# Side-chain swaps in a minibinder against 5-formyltetrahydrofolate cyclo-ligase

The target was 5-formyltetrahydrofolate cyclo-ligase from Alphaproteobacteria.

Target sequence: MSEAAAKASLRSLLAQRRSALDPAWRKQASLRLAEQASGLPAPRHGGVVAGYLPIGEEIDPWPLIGVLTGAQCPVAAPVVVGKGRPLEFRILREGEPLEAGVMGTRHPAAGAPVVEPDFLIVPLLGFDRQGYRLGYGGGFYDRTLARLRRQRAIVAAGVAFDEQEVDSLPRGAHDERLDWIVTPTRLLAMSDM

Starting binder sequence: MRELSEETRERFERYVEKYPNYYKFSARHMGVKNPTEEEKEELFEALAEVLERLAEKDEEKER

Modelled complex:
């Protein structure tokens, strides 16, 4: 089976597994995720923390981000600006309108300041204990992490339900490793591997 | 809730001041874009529970 075919099969399986989770548990899981905040490195004071605006059945990172940032950090959300390109990050502001993006996403409008985060909360469909993730196939976070890491020290923390773990992901040459994986029950530091 | 609301209101105001990023964006987690005052209180009661558990973890580490 090719790498691409193996990844496609896993995406289907993991999407189905996530859909099988109890909706009431999905809400609770986001609060339990936030309880892991004290074990993560503190974001730099005044540093930008990137979240994502969850769609569908994605775990909601915002309770975690709220606790993690307190009042000390601006927050940003990703914007797809072109196929094959890294994500852009725009500041989220209270009361600011959101625009529709690709694949049902929403993002800050073009007038919002563009920023370079140094702490990123990363969505995923699946993860393994080596710190790799399976996304939706666009490669956006892999390109983004590669670009940012060439320019600055960053923290990349993937967030997931526990049920999104697999034993081993097929890996391509351009797959970027996460520094942390956070679930409702676990905080996994990948730097010790 | 109204007689406890003065004490609860003080806690609510402190949480809004301390954790503005939770308040502003967690409303979308609930499927509500412009939450009512009641929905805001519900969100912050959930956050208060999280913070209490985090404080308990810190106390256990200090031991």
């Amino acid at each position: 089976m090719s790498e691409a075919a193996a990844k496609a099969s896993l995406r289907s399986l993991l999407a189905q597994r996530r859909s099988a989770l109890d909706p009431a548990w999905r809400k609770q899981a986001s609060l339990r995720l936030a309880e892991q905040a004290s074990g993560l490195p503190a974001p730099r004071h005044g540093g930008v923390v990137a979240g994502y605006l969850p769609i569908g059945e994605e775990i909601d990172p915002w309770p975690l981000i709220g606790v993690l940032t307190g009042a000390q950090c601006p927050v940003a959300a990703p914007v797809v600006v072109g196929k094959g390109r890294p994500l852009e990050f725009r500041i989220l502001r209270e009361g600011e309108p959101l625009e529709a993006g690709v694949m049902g996403t929403r993002h800050p409008a073009a007038g919002a300041p563009v920023v370079e985060p140094d702490f990123l909360i990363v969505p995923l469909l699946g993860f393994d204990r080596q710190g790799y993730r399976l996304g939706y196939g666009g490669g956006f976070y892999d390109r983004t992490l590669a670009r940012l890491r060439r320019q600055r020290a960053i923290v990349a923390a993937g967030v997931a339900f526990d049920e999104q773990e697999v034993d081993s992901l097929p890996r391509g040459a351009h797959d970027e490793r996460l520094d942390w994986i956070v679930t409702p029950t676990r905080l996994l530091a990948m730097s010790d591997m | 809730m109204r007689e406890l609301s003065e004490e609860t209101r003080e806690r609510f105001e402190r949480y809004v001041e301390k954790y503005p990023n939770y308040y502003k964006f967690s409303a979308r987690h609930m499927g509500v874009k412009n939450p009512t005052e009641e929905e805001k209180e519900e969100l912050f009661e959930a956050l208060a529970e999280v913070l209490e558990r985090l404080a308990e973890k810190d106390e256990e580490k200090e031991r």

All structures and effects on binding described here were predicted by computation, and none was measured.

## Trial 1: Lys24Phe, Arg28Phe, Val50Met

Lys24Phe, Arg28Phe and Val50Met had a negative predicted effect relative to the starting design, the first reference. On binder helix 2, Lys24 had rested against target Glu94 and Arg28 against target Leu98, while Val50 on helix 3 had met target Leu31 and Ala34. The variant could not be placed reliably, so its contacts were unknown. Removing positive charge near a glutamate may have hurt, as may lengthening a compact side chain.

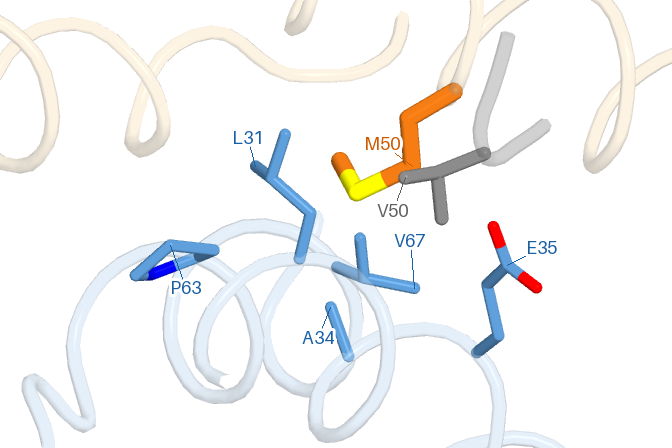
Val50Met is shown with target Leu31, Ala34 and Glu35, with the old side chain in gray, the new one in orange and target residues in blue. Throughout, dashed lines are the polar contacts of just the one model drawn; some don't hold up in repeat predictions, and the text doesn't count them.

## Trial 2: Arg53Tyr, Asp58Glu

For Arg53Tyr and Asp58Glu, both on binder helix 3, the predicted effect was negative. Arg53 had formed a salt bridge with target Glu35, despite lying near the positive charge of target Arg32, and Asp58 had made no consistent contact. No dependable pose emerged. Tyrosine cannot form a salt bridge, and that loss may have outweighed any relief from repulsion.

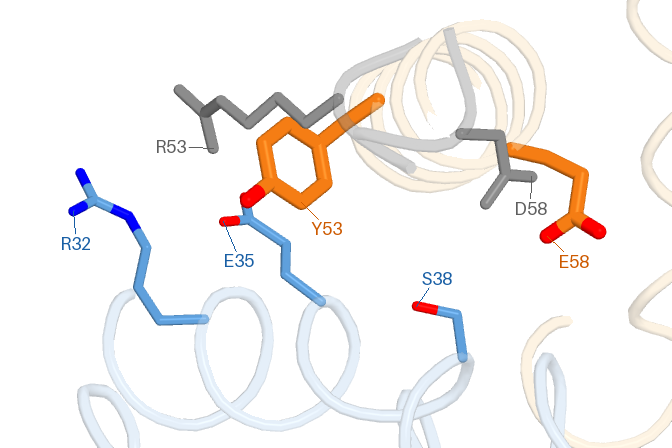
Arg53Tyr and Asp58Glu are overlaid on the reference pose with target Arg32, Glu35 and Ser38.

## Trial 3: Tyr22Ile, Tyr23Leu, Leu54Val

The predicted effect of Tyr22Ile, Tyr23Leu and Leu54Val was negative. Binder Tyr22 had covered target Pro63 and Gly66, whereas isoleucine reached only Gly66. Leu23 gave up a faint touch on target Glu94, and Val54 met target Val67 in place of Glu35. Elsewhere, binder Lys61 gained a hydrogen bond to the backbone of target Ser38, but binder Asn21 lost target Cys73 and Val75, and binder Ala46 lost target Leu31. The smaller side chains may have filled the interface less well.

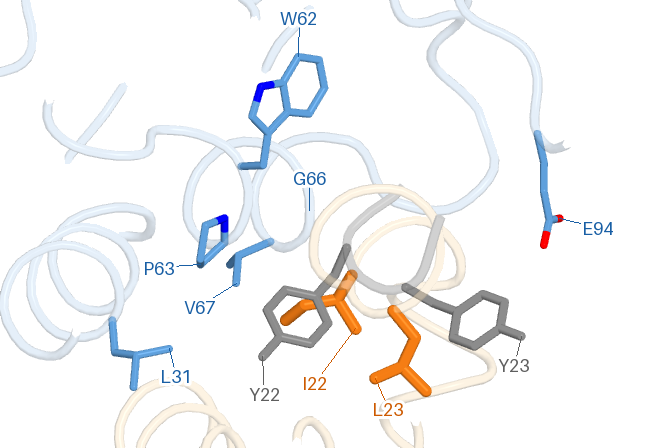
Tyr22Ile and Tyr23Leu appear with target Pro63, Gly66 and Glu94.

## Trial 4: Pro20Ala, Ala46Arg, Leu47Tyr

Together, Pro20Ala, Ala46Arg and Leu47Tyr gave a strongly negative predicted effect. Pro20, at the start of binder helix 2, had sat against target Ala71. On helix 3, Ala46 had contacted target Leu31 and Leu47 had grazed target Val67. The variant's position was uncertain. Larger, more polar side chains may have suited these hydrophobic partners poorly, and losing proline may have loosened the start of helix 2.

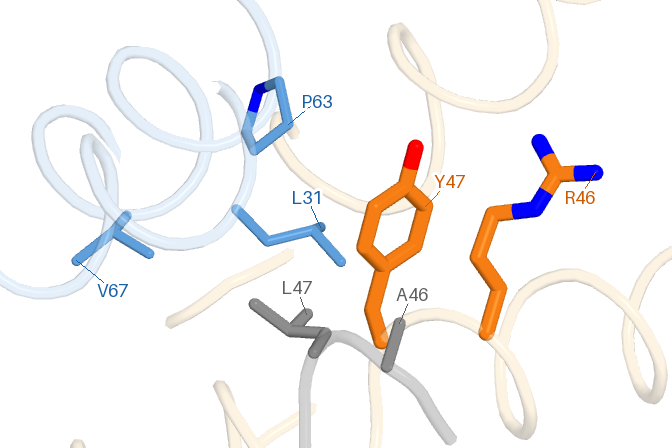
Leu47Tyr and Ala46Arg are drawn with target Leu31, Pro63 and Val67.

## Trial 5: Pro20Tyr, Lys61Asn

Pairing Pro20Tyr with Lys61Asn made the predicted effect strongly negative. Binder Lys61 had held no lasting contact, so suspicion fell on replacing the compact proline beside target Ala71 with a bulky aromatic group. This remained an inference, since neither swap was tried alone and the modelled pose was unreliable.

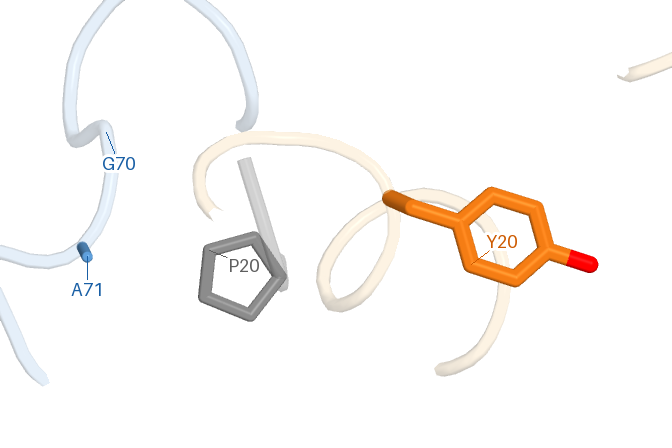
Pro20Tyr is superposed on the reference pose with target Gly70 and Ala71.

## Trial 6: Arg28Ala, His29Trp, Val50Phe

Arg28Ala, His29Trp and Val50Phe were negative in their predicted effect. Binder Arg28 had leaned on target Leu98, His29 had hydrogen-bonded to target Asp60, and Val50 had fitted against target Leu31 and Ala34. The new contacts could not be determined. Alanine probably lacked the reach of arginine, while the large rings may have crowded sites that suited smaller residues.

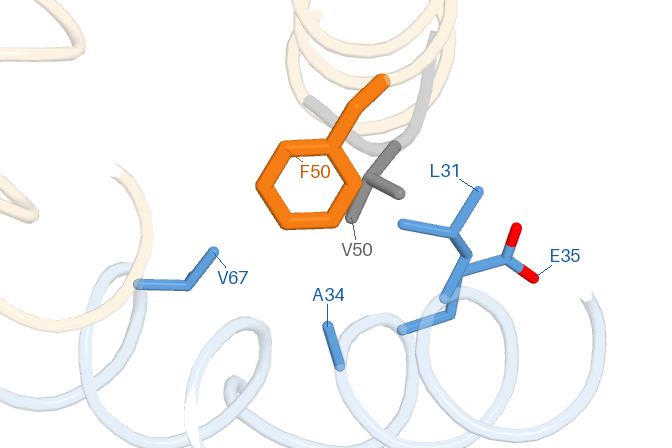
Val50Phe is laid onto the reference pose with target Leu31, Ala34, Glu35 and Val67.

## Trial 7: Lys24Arg, Glu49Asp

With Lys24Arg and Glu49Asp, the predicted effect was positive, and the variant became the reference. Binder Lys24 had merely rested against target Glu94, but arginine formed a salt bridge with it. Binder position 49 had no regular partner before or after.

The pose also shifted. Binder Asn21 traded target Cys73 and Val75 for contact with Gly66 and a hydrogen bond to the Gly70 backbone. Binder Tyr22 reached target Ala34, and binder Lys18 lost its backbone hydrogen bond with target Ala71. Arginine's broad guanidinium group pairs well with a carboxylate, making it the likelier contributor, although it was not tested alone.

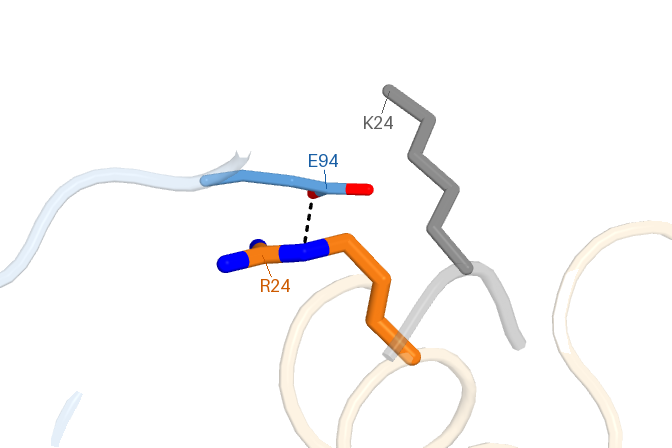
Lys24Arg is shown with target Glu94, with the earlier binder overlaid on the new pose.

## Trial 8: Arg24Asn, Leu47Tyr

Arg24Asn and Leu47Tyr produced a negative predicted effect. The shorter, neutral Asn24 still touched target Glu94 but could not keep the salt bridge. Binder Leu47 had lain against target Leu31, whereas tyrosine only brushed target Gly66. The pose moved, undoing the previous trial's contact changes at binder Lys18, Asn21 and Tyr22. That reversal suggested that Arg24 helped set the pose, though Tyr47 could also have disturbed it.

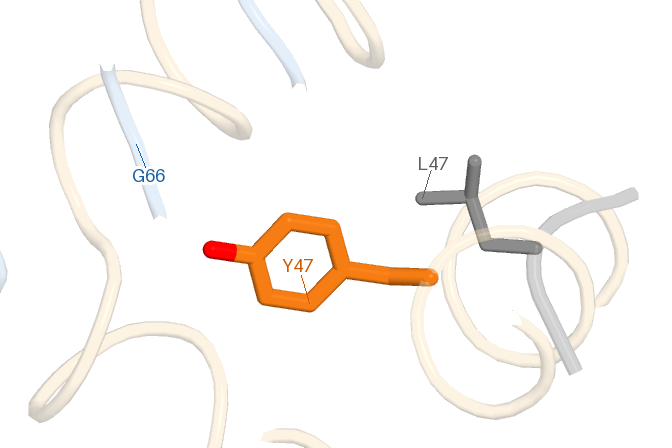
Leu47Tyr appears with target Gly66, with the earlier binder superposed on the new pose.

## Trial 9: Phe25Tyr, Lys33Glu

The predicted effect of Phe25Tyr with Lys33Glu was positive, and both swaps were carried forward. On binder helix 2, Tyr25 kept phenylalanine's contacts with target Trp62 and Gly66 and added target Ile65. Position 33, in a binder loop, made no persistent contact as either residue. Extending the ring with a hydroxyl may have improved the fit, but an effect of the charge reversal could not be excluded.

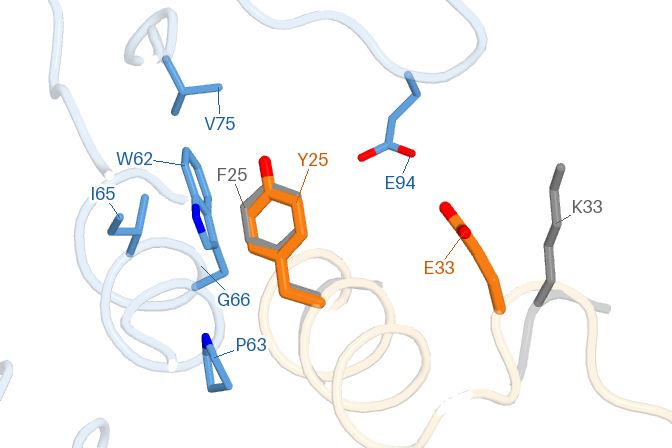
Phe25Tyr and Lys33Glu are drawn with target Trp62, Ile65, Gly66 and Glu94.

## Trial 10: Arg9Tyr, Tyr15Phe, Asp58Ile

Combining Arg9Tyr, Tyr15Phe and Asp58Ile had a positive predicted effect and gave a new reference. Neither helix 1 position, 9 or 15, engaged the target steadily before or after. On helix 3, Ile58 lightly touched target Ser38 and Val67, where a nonpolar side chain plausibly fitted better than aspartate.

Elsewhere, binder Tyr19 gained contact with target Gly70, and binder Asn21 gained a hydrogen bond to target Thr69 and a backbone-to-backbone one with Gly70. Binder Val50 lost contact with target Arg32. No single swap could be credited.

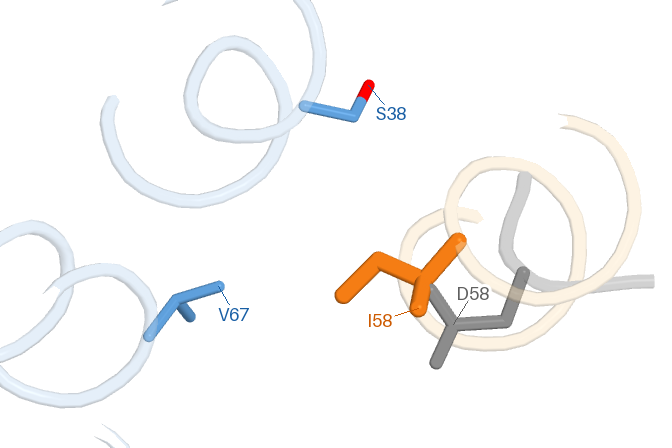
Asp58Ile is shown with target Ser38 and Val67.

## Trial 11: Tyr25His, Lys57Tyr

Tyr25His and Lys57Tyr had a large negative predicted effect. Binder Tyr25 had pressed against target Trp62 and Gly66, and Lys57 had hydrogen-bonded to the backbone of target Glu35. The variant found no well-defined placement. Histidine's smaller, more polar ring may have covered the tryptophan poorly, and tyrosine may have been unable to reproduce the flexible lysine's bond.

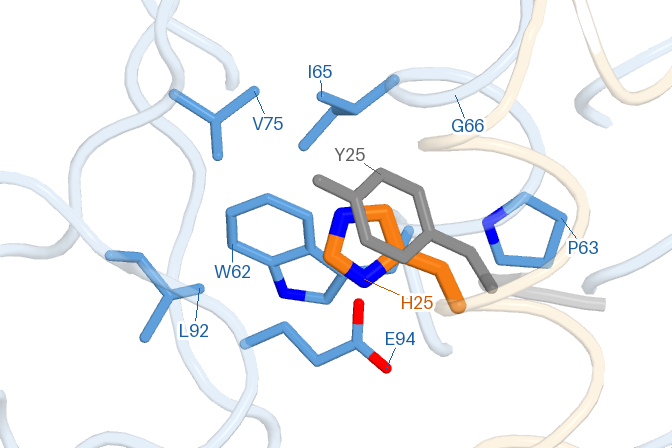
Tyr25His appears with target Trp62, Pro63, Ile65 and Gly66.

## Trial 12: Arg28Thr, His29Lys, Ile58Tyr

For Arg28Thr, His29Lys and Ile58Tyr, the predicted effect was strongly negative. Binder His29 had nestled among target Lys27, Ser30, Leu31, Asp60 and Pro63, hydrogen-bonding to Asp60 and the Lys27 backbone. Lysine kept none of this, suggesting that positive charge could not substitute for the ring's shape and bonding geometry.

Binder Thr28 exchanged arginine's salt bridge with target Glu94 for a hydrogen bond to the target Arg93 backbone and contact with Leu98. Binder Tyr58 settled against target Val67. The pose shifted, returning binder Asn21 from target Gly66 and Gly70 to Cys73 and Val75. The new contacts apparently did not offset the losses.

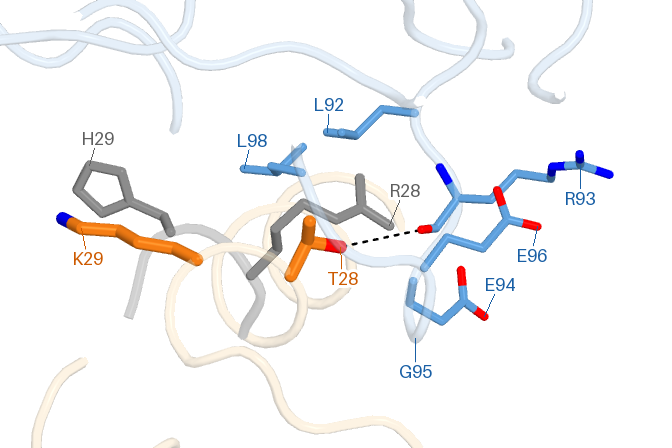
His29Lys and Arg28Thr are shown with target Arg93, Glu94 and Leu98, with the earlier binder laid onto the new pose.

## Trial 13: Tyr25Phe, His29Tyr

Tyr25Phe together with His29Tyr gave a sharply negative predicted effect. The first swap restored the original ring at the position facing target Trp62 and Gly66, and the second enlarged the residue bonded to target Asp60 and Lys27. No trustworthy pose resulted. Because earlier designs had docked with Phe25, the loss of His29 seemed the likelier cause.

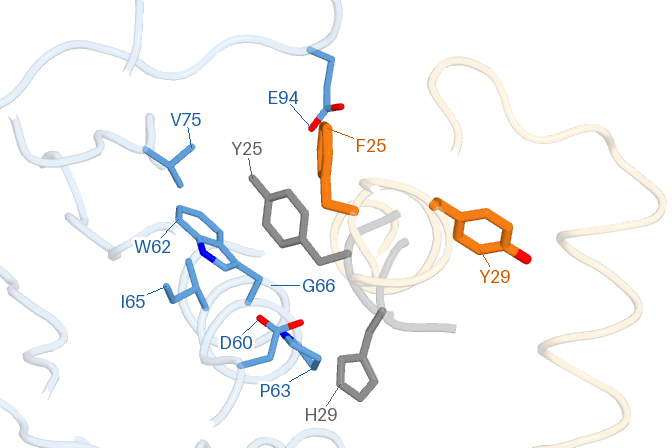
His29Tyr and Tyr25Phe are overlaid on the reference pose with target Asp60, Trp62, Pro63 and Gly66.

## Trial 14: Pro20Trp, His29Asn

The predicted effect of Pro20Trp and His29Asn was strongly negative. Tryptophan added bulk where binder Pro20 had met target Ala71. Asparagine can form hydrogen bonds, but it lacks the ring that His29 had set against target Lys27, Asp60 and Pro63. Either swap could have been responsible, and the pose was too uncertain to tell.

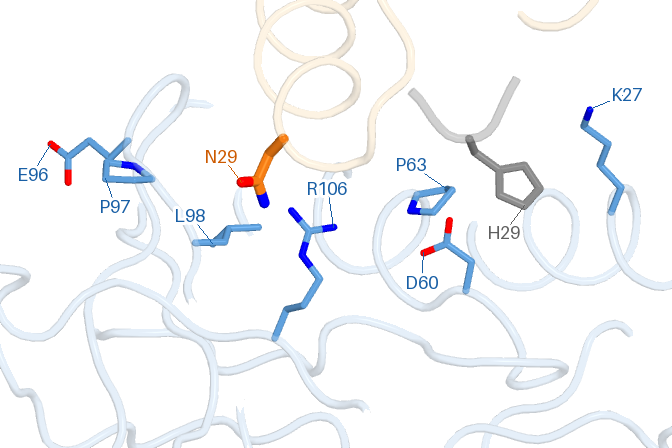
His29Asn is superposed on the reference pose with target Lys27, Asp60 and Pro63.

## Trial 15: Tyr23Leu, Ser26Thr, Ala55Val

Tyr23Leu, Ser26Thr and Ala55Val yielded a positive predicted effect, and all entered the reference. Binder positions 23 and 55 had no stable target partner in either design, and Thr26 skimmed target Leu31 and Pro63 as serine had. Binder Asn21 lost some contact with target Gly70, and binder Tyr22 lost target Ala34. The contacts did not explain the improvement.

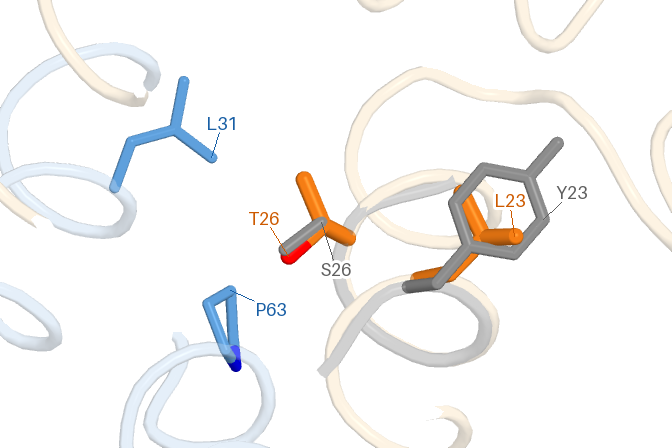
Ser26Thr and Tyr23Leu are drawn with target Leu31 and Pro63.

## Trial 16: Lys18Tyr, Tyr22Ser, Leu54Ile

With Lys18Tyr, Tyr22Ser and Leu54Ile, the predicted effect was heavily negative. Binder Lys18 had only grazed target Gly70 and Ala71, but Tyr22 had spanned target Pro63, Gly66 and Val67, and Leu54 had met target Glu35 and Val67. The variant's binding mode was unresolved. Serine was probably too small to cover tyrosine's patch, and isoleucine's branching near the backbone may have fitted less well than leucine.

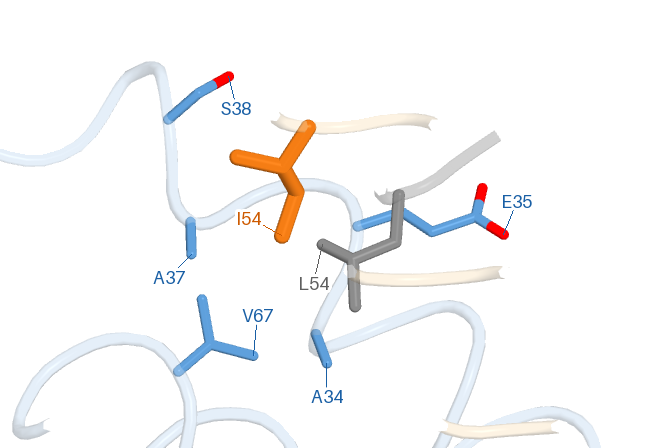
Leu54Ile appears with target Ala34, Glu35, Ser38 and Val67.

## The overall best design

The design from trial 15 was the best, with a strongly positive predicted effect relative to the start and a confidently modelled interface. It carried Arg9Tyr, Tyr15Phe, Tyr23Leu, Lys24Arg, Phe25Tyr, Ser26Thr, Lys33Glu, Glu49Asp, Ala55Val and Asp58Ile.

Final binder sequence: MRELSEETYERFERFVEKYPNYLRYTARHMGVENPTEEEKEELFEALADVLERLVEKIEEKER

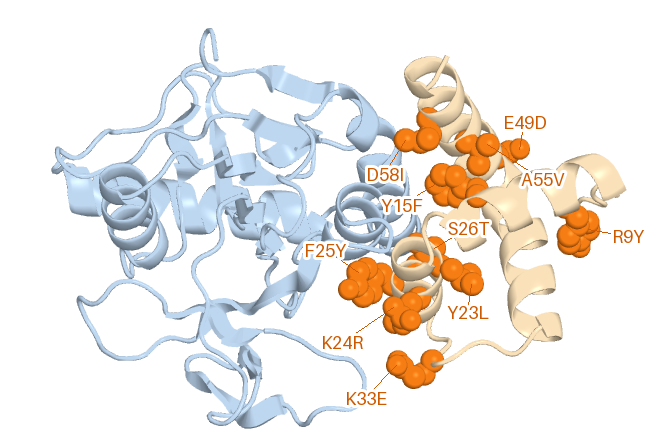
The whole final complex is shown with the target in pale blue, the binder in pale orange and side chains that differ from the start as orange spheres.

## What this target wants from a binder

The predictions favored an interface carried mainly by binder helix 2. Tyrosines at 22 and 25 covered the largely nonpolar target surface from Trp62 to Val67, where Gly66 plausibly left room for rings. Binder Pro20 met target Ala71, and Asn21 hydrogen-bonded to target Thr69 and Gly70. Binder His29 combined packing with hydrogen bonds to target Asp60 and Lys27, while arginines at 24 and 28 complemented target Glu94.

On binder helix 3, the predictions favored aliphatic side chains, with Val50 against target Leu31, and Leu54 and Ile58 against target Val67. Long basic residues completed this face: Arg53 and Lys57 at target Glu35, and Lys61 at target Ser38.

The predictions disfavored variants that replaced binder Pro20 or His29, shrank the rings at 22 or 25, enlarged 47 or 50, put a beta-branched residue at 54, or removed positive charge facing target Glu94 or Glu35. Since every trial combined swaps, each preference for a single position remained an inference.